Designing a minibinder against the MPN domain of a UPF0758 protein

A protein surface that mixes hydrocarbon with charge sets a binder two tasks: to cover the nonpolar groups closely, and to avoid burying the charged ones without partners. The MPN domain of the UPF0758 protein from Rhodobacter capsulatus posed this problem at a largely helical site, where leucine, valine and alanine lay among basic and acidic residues. All structures and outcomes described here were computed, with no binding measured in the laboratory.

Target sequence: VLSSWQALLDYCHTAMAHRPTEQFRVLFLDRKNLLIADEEQARGTVDHVPVYPREVVKRALELDASALILVHNHPSGDPTPSQADIAMTDQIRHAAEALGLVLHDHLVIGKGRELSFRAEGLL

Starting minibinder, 66 residues: MIEKLIRILEIAYKRMVQALKDFKKAAKSGSSEEIKKKFKQFKIRINQYHLVFDLLEEAVEKALRN

Computed backbone of the complex, before any changes:
């Protein structure tokens, strides 16, 4: 259960901060913001990447989620988002909007630091 | 799922139609910046409509298989 901002950050850092490669996870939440599922995105042909907005929101529908949080790490330790991160987040935001889902935030996990898209005005 | 996606598609359709109306008005009397802004919004609504339609199509195909 993600009952506070700090609990969310602690969870994300424990899960991702020391991963040697970039990983994207989607946290699916219900209407009470209780965590329904935490799913790593498929690796396919990936070297850093592809989160497919269609598949993210399709999964949210399958799980009867009401909201999403995106989380990924930067193995460098610097949580500054790339332009690709920003563009992908915008695509997911529009896809979520189409289906009546809320994209609460996108968290980038560094080493001992994190960045929230919402806190930075990027969402 | 099919019934839910139909309702969502109807909403996406209405948003697309409204975005077209907004773009049409901007094209008639708006600045270049206003035209660009409304066309961009129209494209977003088109893409959202297609997303919902694709999901509906998949749900229908799945239902027809079994």
């Amino acid at each position: 259960v993600l009952s506070s901002w700090q609990a969310l950050l602690d969870y994300c850092h424990t899960a991702m901060a020391h991963r040697p490669t970039e990983q994207f996870r989607v946290l699916f939440l219900d209407r009470k913001n209780l965590l329904i599922a935490d799913e790593e995105q498929a690796r396919g042909t990936v070297d850093h990447v592809p989160v497919y907005p269609r598949e993210v929101v399709k999964r949210a529908l399958e799980l009867d989620a009401s909201a999403l949080i995106l989380v990924h790490n930067h193995p460098s330790g610097d949580p500054t988002p790339s332009q690709a991160d920003i563009a992908m987040t915008d695509q997911i935001r529009h896809a979520a909007e189409a289906l009546g889902l809320v994209l609460h935030d996108h968290l980038v996990i560094g080493k001992g630091r994190e960045l929230s898209f919402r806190a930075e005005g990027l969402l | 799922m099919i019934e839910k996606l139909i309702r969502i598609l109807e909403i996406a359709y209405k948003r697309m139609v409204q975005a077209l109306k907004d773009f049409k008005k901007a094209a008639k009397s708006g600045s270049s910046e206003e035209i660009k802004k409304k066309f961009k919004q129209f494209k977003i609504r088109i893409n959202q409509y297609h997303l919902v339609f694709d999901l509906l199509e998949e749900a229908v195909e799945k239902a027809l298989r079994n």

The binder had two helices. The second made most of the contacts, reaching from target H94 and E97 past A98 and L99 to R54 and K58. Each trial made substitutions in the reference, the best design at that point, and was compared with it.

Trial 1. I8->M + Q48->L scored far below the starting design. Binder I8, in the first helix, had rested against target L99. Binder Q48, in the second, had hydrogen-bonded to target E97 and the H94 backbone while covering A98. Leucine cannot form those bonds, a plausible cost, but the variant could not be placed reliably and neither substitution was tested alone.

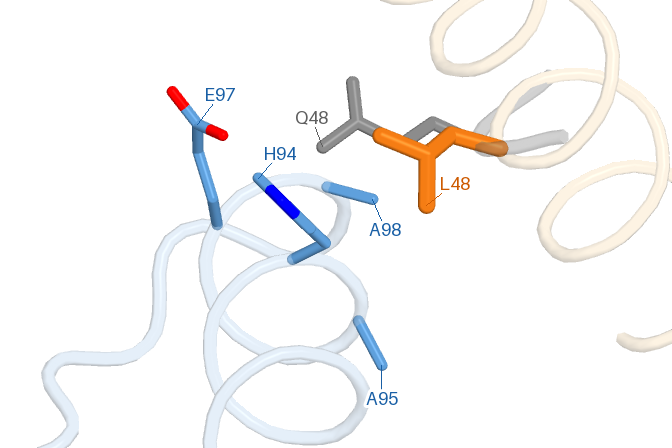
Q48->L overlaid on the earlier pose near target H94, A95, E97 and A98, with the old side chain gray, the new one orange and target residues blue. In every panel, a dashed line is a polar contact in that particular model; the text follows the consensus of the predictions, so the two can differ.

Trial 2. With M1->K + Q48->M + D54->W + E58->W, the modelled interaction became much weaker. Binder M48 lay against target H94 and A98 without glutamine's hydrogen bonds. Binder W58 gave up the salt bridges to target R54 and K58, and binder R45 lost its bridge to E97. New contacts, including binder K1 with target D64 and binder W54 with target R54 and K58, apparently did not repay these polar losses.

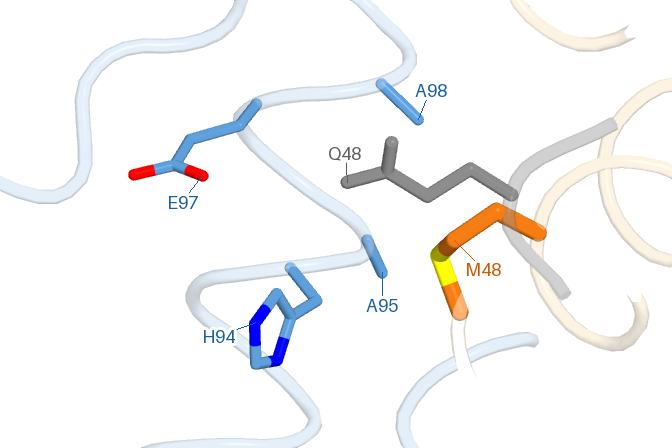
Q48->M beside target H94, A95, E97 and A98.

Trial 3. I8->L + L55->F scored above the starting design and became the reference. Binder L8 kept the contact with target L99. In the second helix, binder L55 had touched target K58 and L99, whereas F55 also reached R54, V57 and L61. Binder V52 now met target A98 as well. A broad aromatic ring suits a patch built from aliphatic residues and the hydrocarbon stems of basic ones, so F55 was the likelier contributor, although it was not isolated.

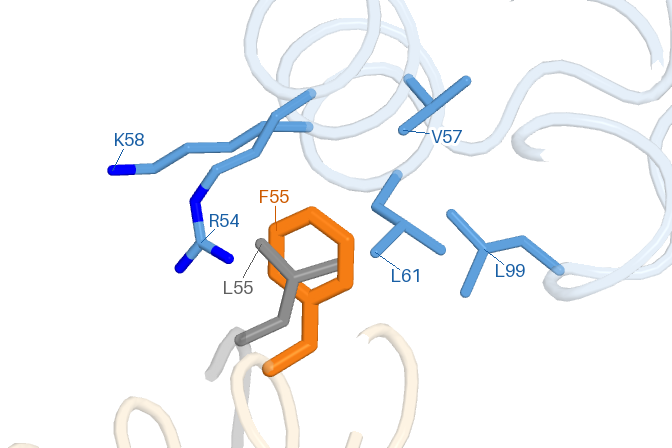
L55->F among target R54, V57, K58, L61 and L99.

Trial 4. I44->V + D54->G scored about level with the reference and was not retained. The smaller binder V44 still lay against target H94. Binder D54 had formed a salt bridge with target R54, which glycine only grazed, suggesting that this ion pair was dispensable.

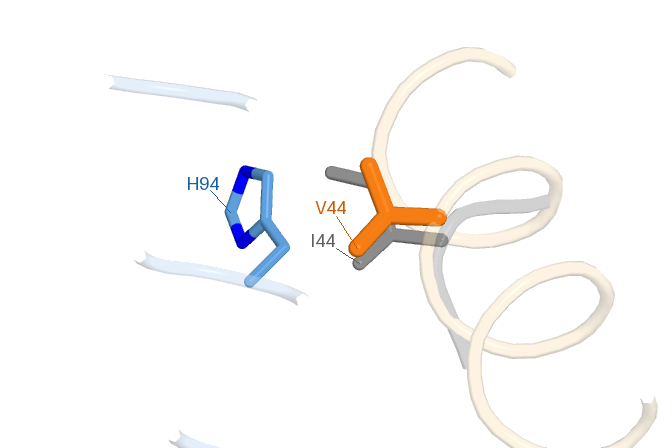
I44->V next to target H94.

Trial 5. V52->W + D54->H greatly weakened the modelled interaction. The binder adopted a different pose, with W52 against target K58, L61 and E62, whereas V52 had sat at A98. Binder H54 hydrogen-bonded to target R54 in place of the salt bridge. The bulky indole may not have fitted where valine had.

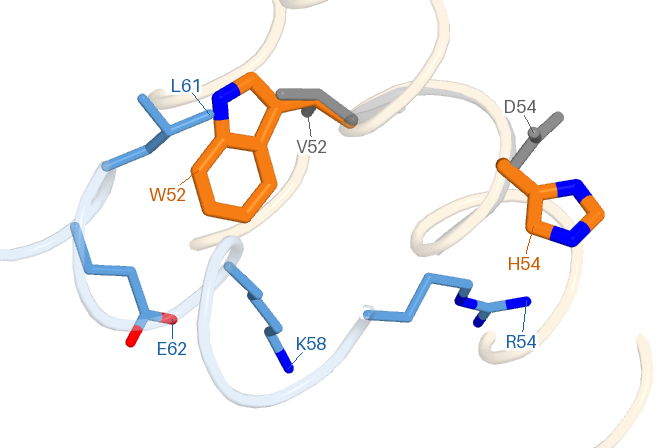
V52->W + D54->H near target R54, K58, L61 and E62, with the old binder overlaid on the new pose.

Trial 6. After Q41->M + Y49->V, the modelled interaction was essentially unchanged, and the reference stood. Neither position in the binder's second helix touched the target consistently before or after, which probably explained the indifference.

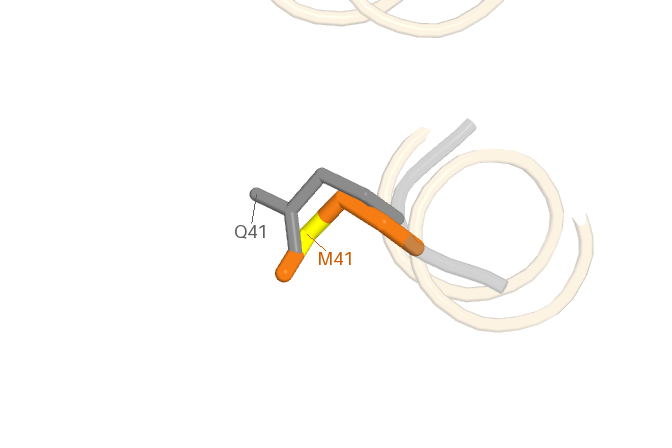
Q41->M, with no target residue near enough to be drawn.

Trial 7. The variant K4->Y + L8->N + I44->Y + R45->K fell far below the reference. Binder Y4 traded a salt bridge with target D64 for a hydrogen bond to the L99 backbone, and N8 set a polar amide against the nonpolar L99 side chain. Binder Y44 stayed on target H94, but K45 scarcely reached E97, which arginine had bridged. Binder E58 also lost its pairing with target K58. Any of these changes could have contributed.

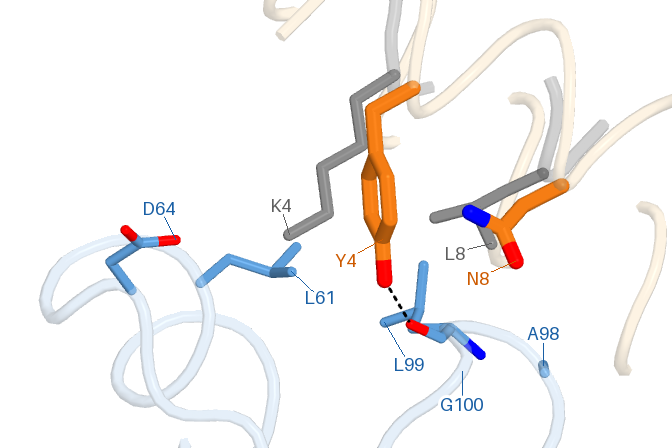
L8->N + K4->Y near target L61, D64, A98, L99 and G100.

Trial 8. R15->L + I44->L + D54->S + E58->D scored below the reference. Binder L15 lost a marginal contact with target E97, while L44 remained against H94. Binder S54 held target R54 by a hydrogen bond instead of a salt bridge. Binder D58, a methylene shorter than glutamate, paired with target R54 but no longer with K58. Thinner pairing with these basic residues may have mattered.

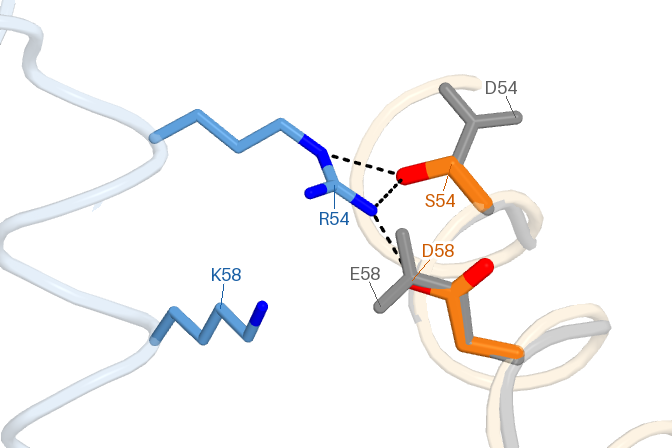
E58->D + D54->S facing target R54 and K58.

Trial 9. L8->V + I44->A left the modelled interaction much weaker. Binder V8 still touched target L99, and A44 replaced side-chain packing against H94 with a backbone hydrogen bond. Binder R15 and Q48 even gained hydrogen bonds, to the target's E97 backbone and H94 respectively. The contacts did not readily explain the decline, though both smaller side chains would bury less nonpolar surface.

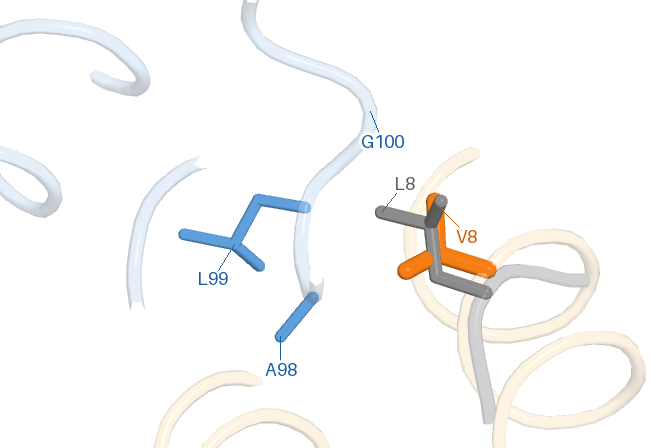
L8->V beside target A98, L99 and G100.

Trial 10. K4->E + I44->R scored far below the reference. No dependable binding geometry emerged. Binder K4 had paired with target D64, which glutamate would tend to repel. Arginine at binder position 44 would bring positive charge to the nonpolar contact with target H94, close to R93. Both explanations remained conjectural.

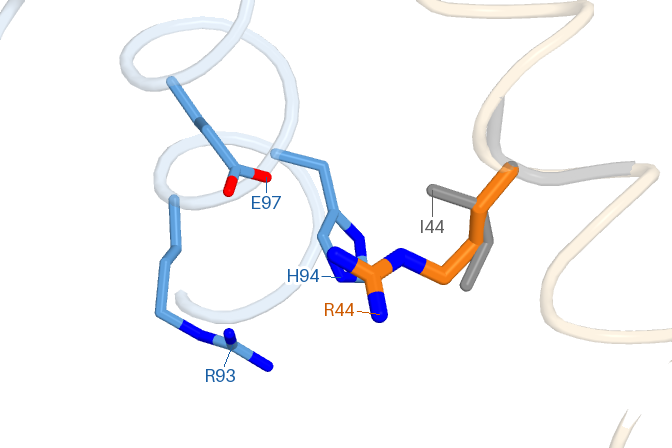
I44->R overlaid on the earlier pose near target R93, H94 and E97.

Trial 11. The modelled interaction weakened sharply with L5->M + L51->M + D54->E + E58->M. Binder L51 had lain against target R54 and A95, but M51 met L99 instead. Binder position 5 moved from the edge of target L61 to K58. Binder E54 preserved a salt bridge to target R54, while M58 lost the bridges to R54 and K58. Rearranged packing and the missing carboxylate were both plausible causes.

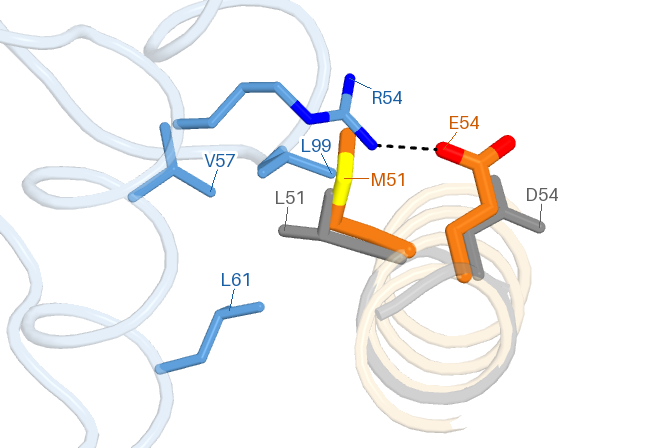
L51->M + D54->E near target R54, V57, L61 and L99, with the old binder overlaid on the new pose.

Trial 12. K4->L + L8->K + R15->I + F55->M came in far below the reference. Binder M55 retained only target K58 and L99 from the ring's wider footprint, and V52 left A98. Binder L4 lost the salt bridge to target D64, and I15 lost a faint contact with E97. Binder K8 hydrogen-bonded to the target's L99 backbone but brought a charge beside its side chain. Poorer nonpolar coverage probably contributed.

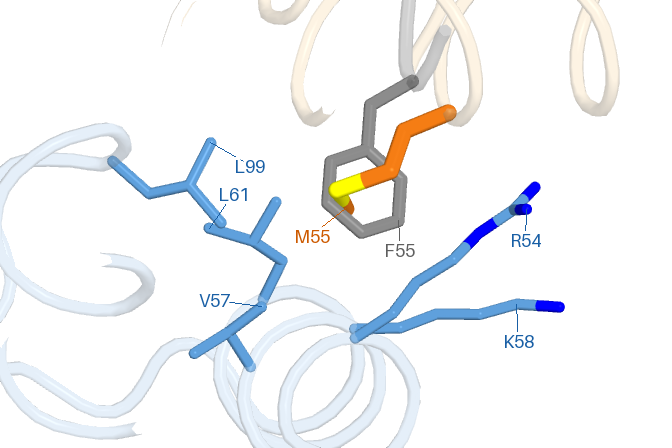
F55->M among target R54, V57, K58, L61 and L99.

Trial 13. For L5->R + R45->M + Q48->A + F55->E, the modelled interaction was far weaker, and the binder's position became uncertain. The substitutions removed the binder groups that had bonded to target E97 and the H94 backbone. They also put charges where binder F55 had covered the nonpolar patch and L5 had brushed target L61. The individual costs could not be separated.

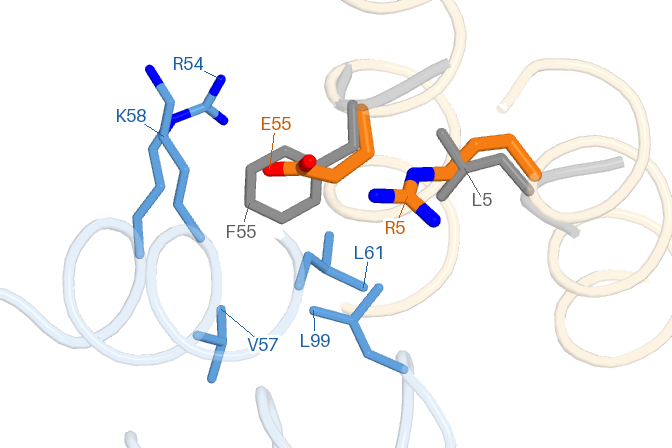
F55->E + L5->R overlaid on the earlier pose near target R54, V57, K58, L61 and L99.

Trial 14. L5->E + F55->V scored far below the reference. Again the complex could not be modelled with confidence. Valine was probably too short to span target V57, L61 and L99 as binder F55 had, and glutamate at binder position 5 would have been a poor neighbour for target L61.

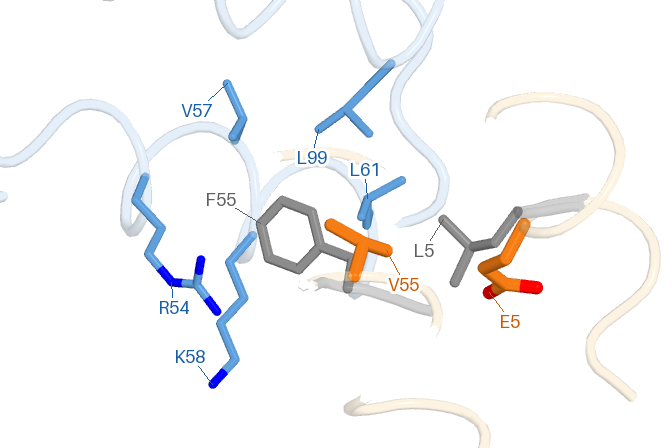
F55->V + L5->E overlaid on the earlier pose near target R54, V57, K58, L61 and L99.

Trial 15. Y13->K + A27->K + E33->K + D54->G strengthened the modelled interaction, and this variant became the reference. The new lysines, at 13 and 27 in the binder's first helix and 33 in its second, made no persistent target contact, nor had their predecessors. Binder G54 gave up the salt bridge to target R54. The contacts did not explain the gain. Since D54->G had appeared without benefit in trial 4, the lysines may have helped indirectly, through overall charge or the binder's fold.

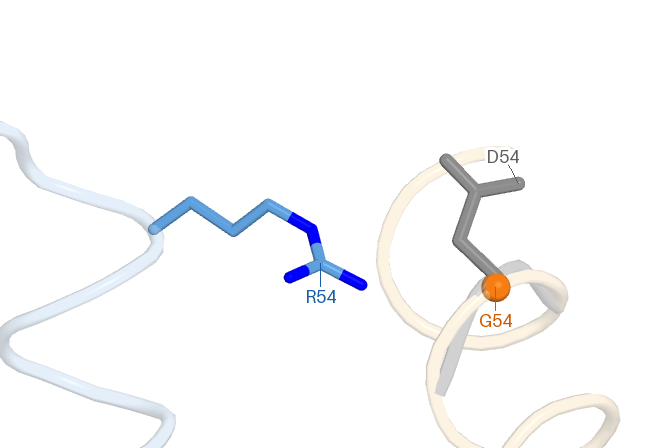
D54->G beside target R54.

Trial 16. L8->V + F55->E scored far below the new reference and gave no trustworthy pose. Valine shortened the binder's contact with target L99. Glutamate might have paired with target R54 or K58, but it could not supply the ring's cover for V57, L61 and L99, a likely reason for the decline.

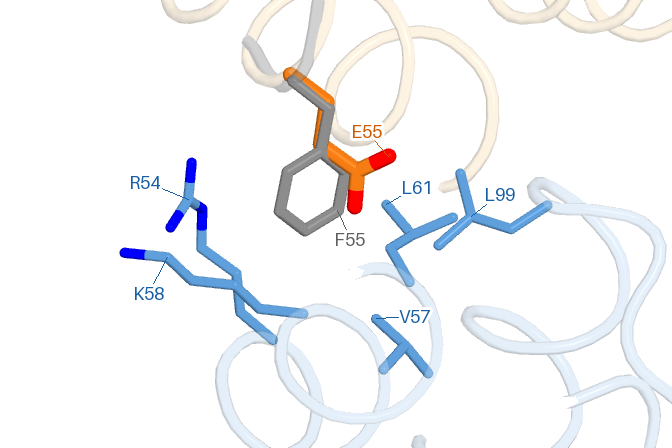
F55->E overlaid on the earlier pose near target R54, V57, K58, L61 and L99.

The best design was that of trial 15, carrying I8->L + Y13->K + A27->K + E33->K + D54->G + L55->F. It scored far above the start, and its interface was predicted with confidence.

Final sequence: MIEKLIRLLEIAKKRMVQALKDFKKAKKSGSSKEIKKKFKQFKIRINQYHLVFGFLEEAVEKALRN

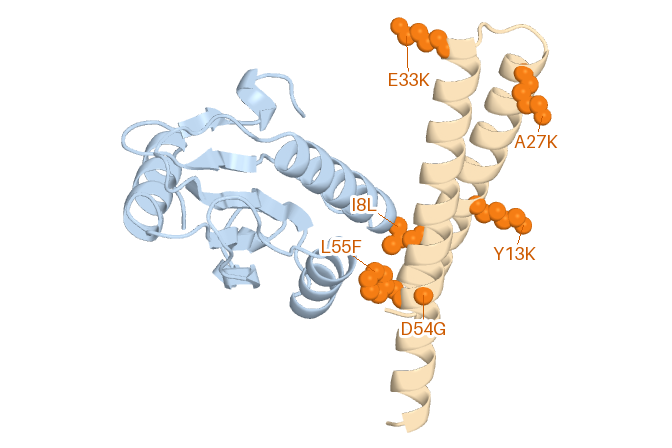
The final complex, with the target pale blue, the binder pale orange and side chains that differ from the start as orange spheres.

For this target, the predictions favored a nonpolar centre with polar partners around it, though substitutions always came in groups and single-position preferences remained inferences. The centre called for an aromatic ring at binder position 55, spanning target V57, L61, L99 and the stems of R54 and K58. Aliphatic binder residues completed the cover: L8 on target L99, L51 on R54 and A95, V52 on A98, and isoleucine or valine at 44 on H94.

Around that centre, the predictions favored binder Q48 hydrogen-bonding to target E97 and the H94 backbone, binder R45 pairing with E97, and binder E58 pairing with target R54. An acid at binder position 54 was unnecessary. The features to avoid were those of the lower-scoring variants: small or charged residues at binder positions 8, 44 and 55, great bulk at 52, and nonpolar replacements for Q48 or E58.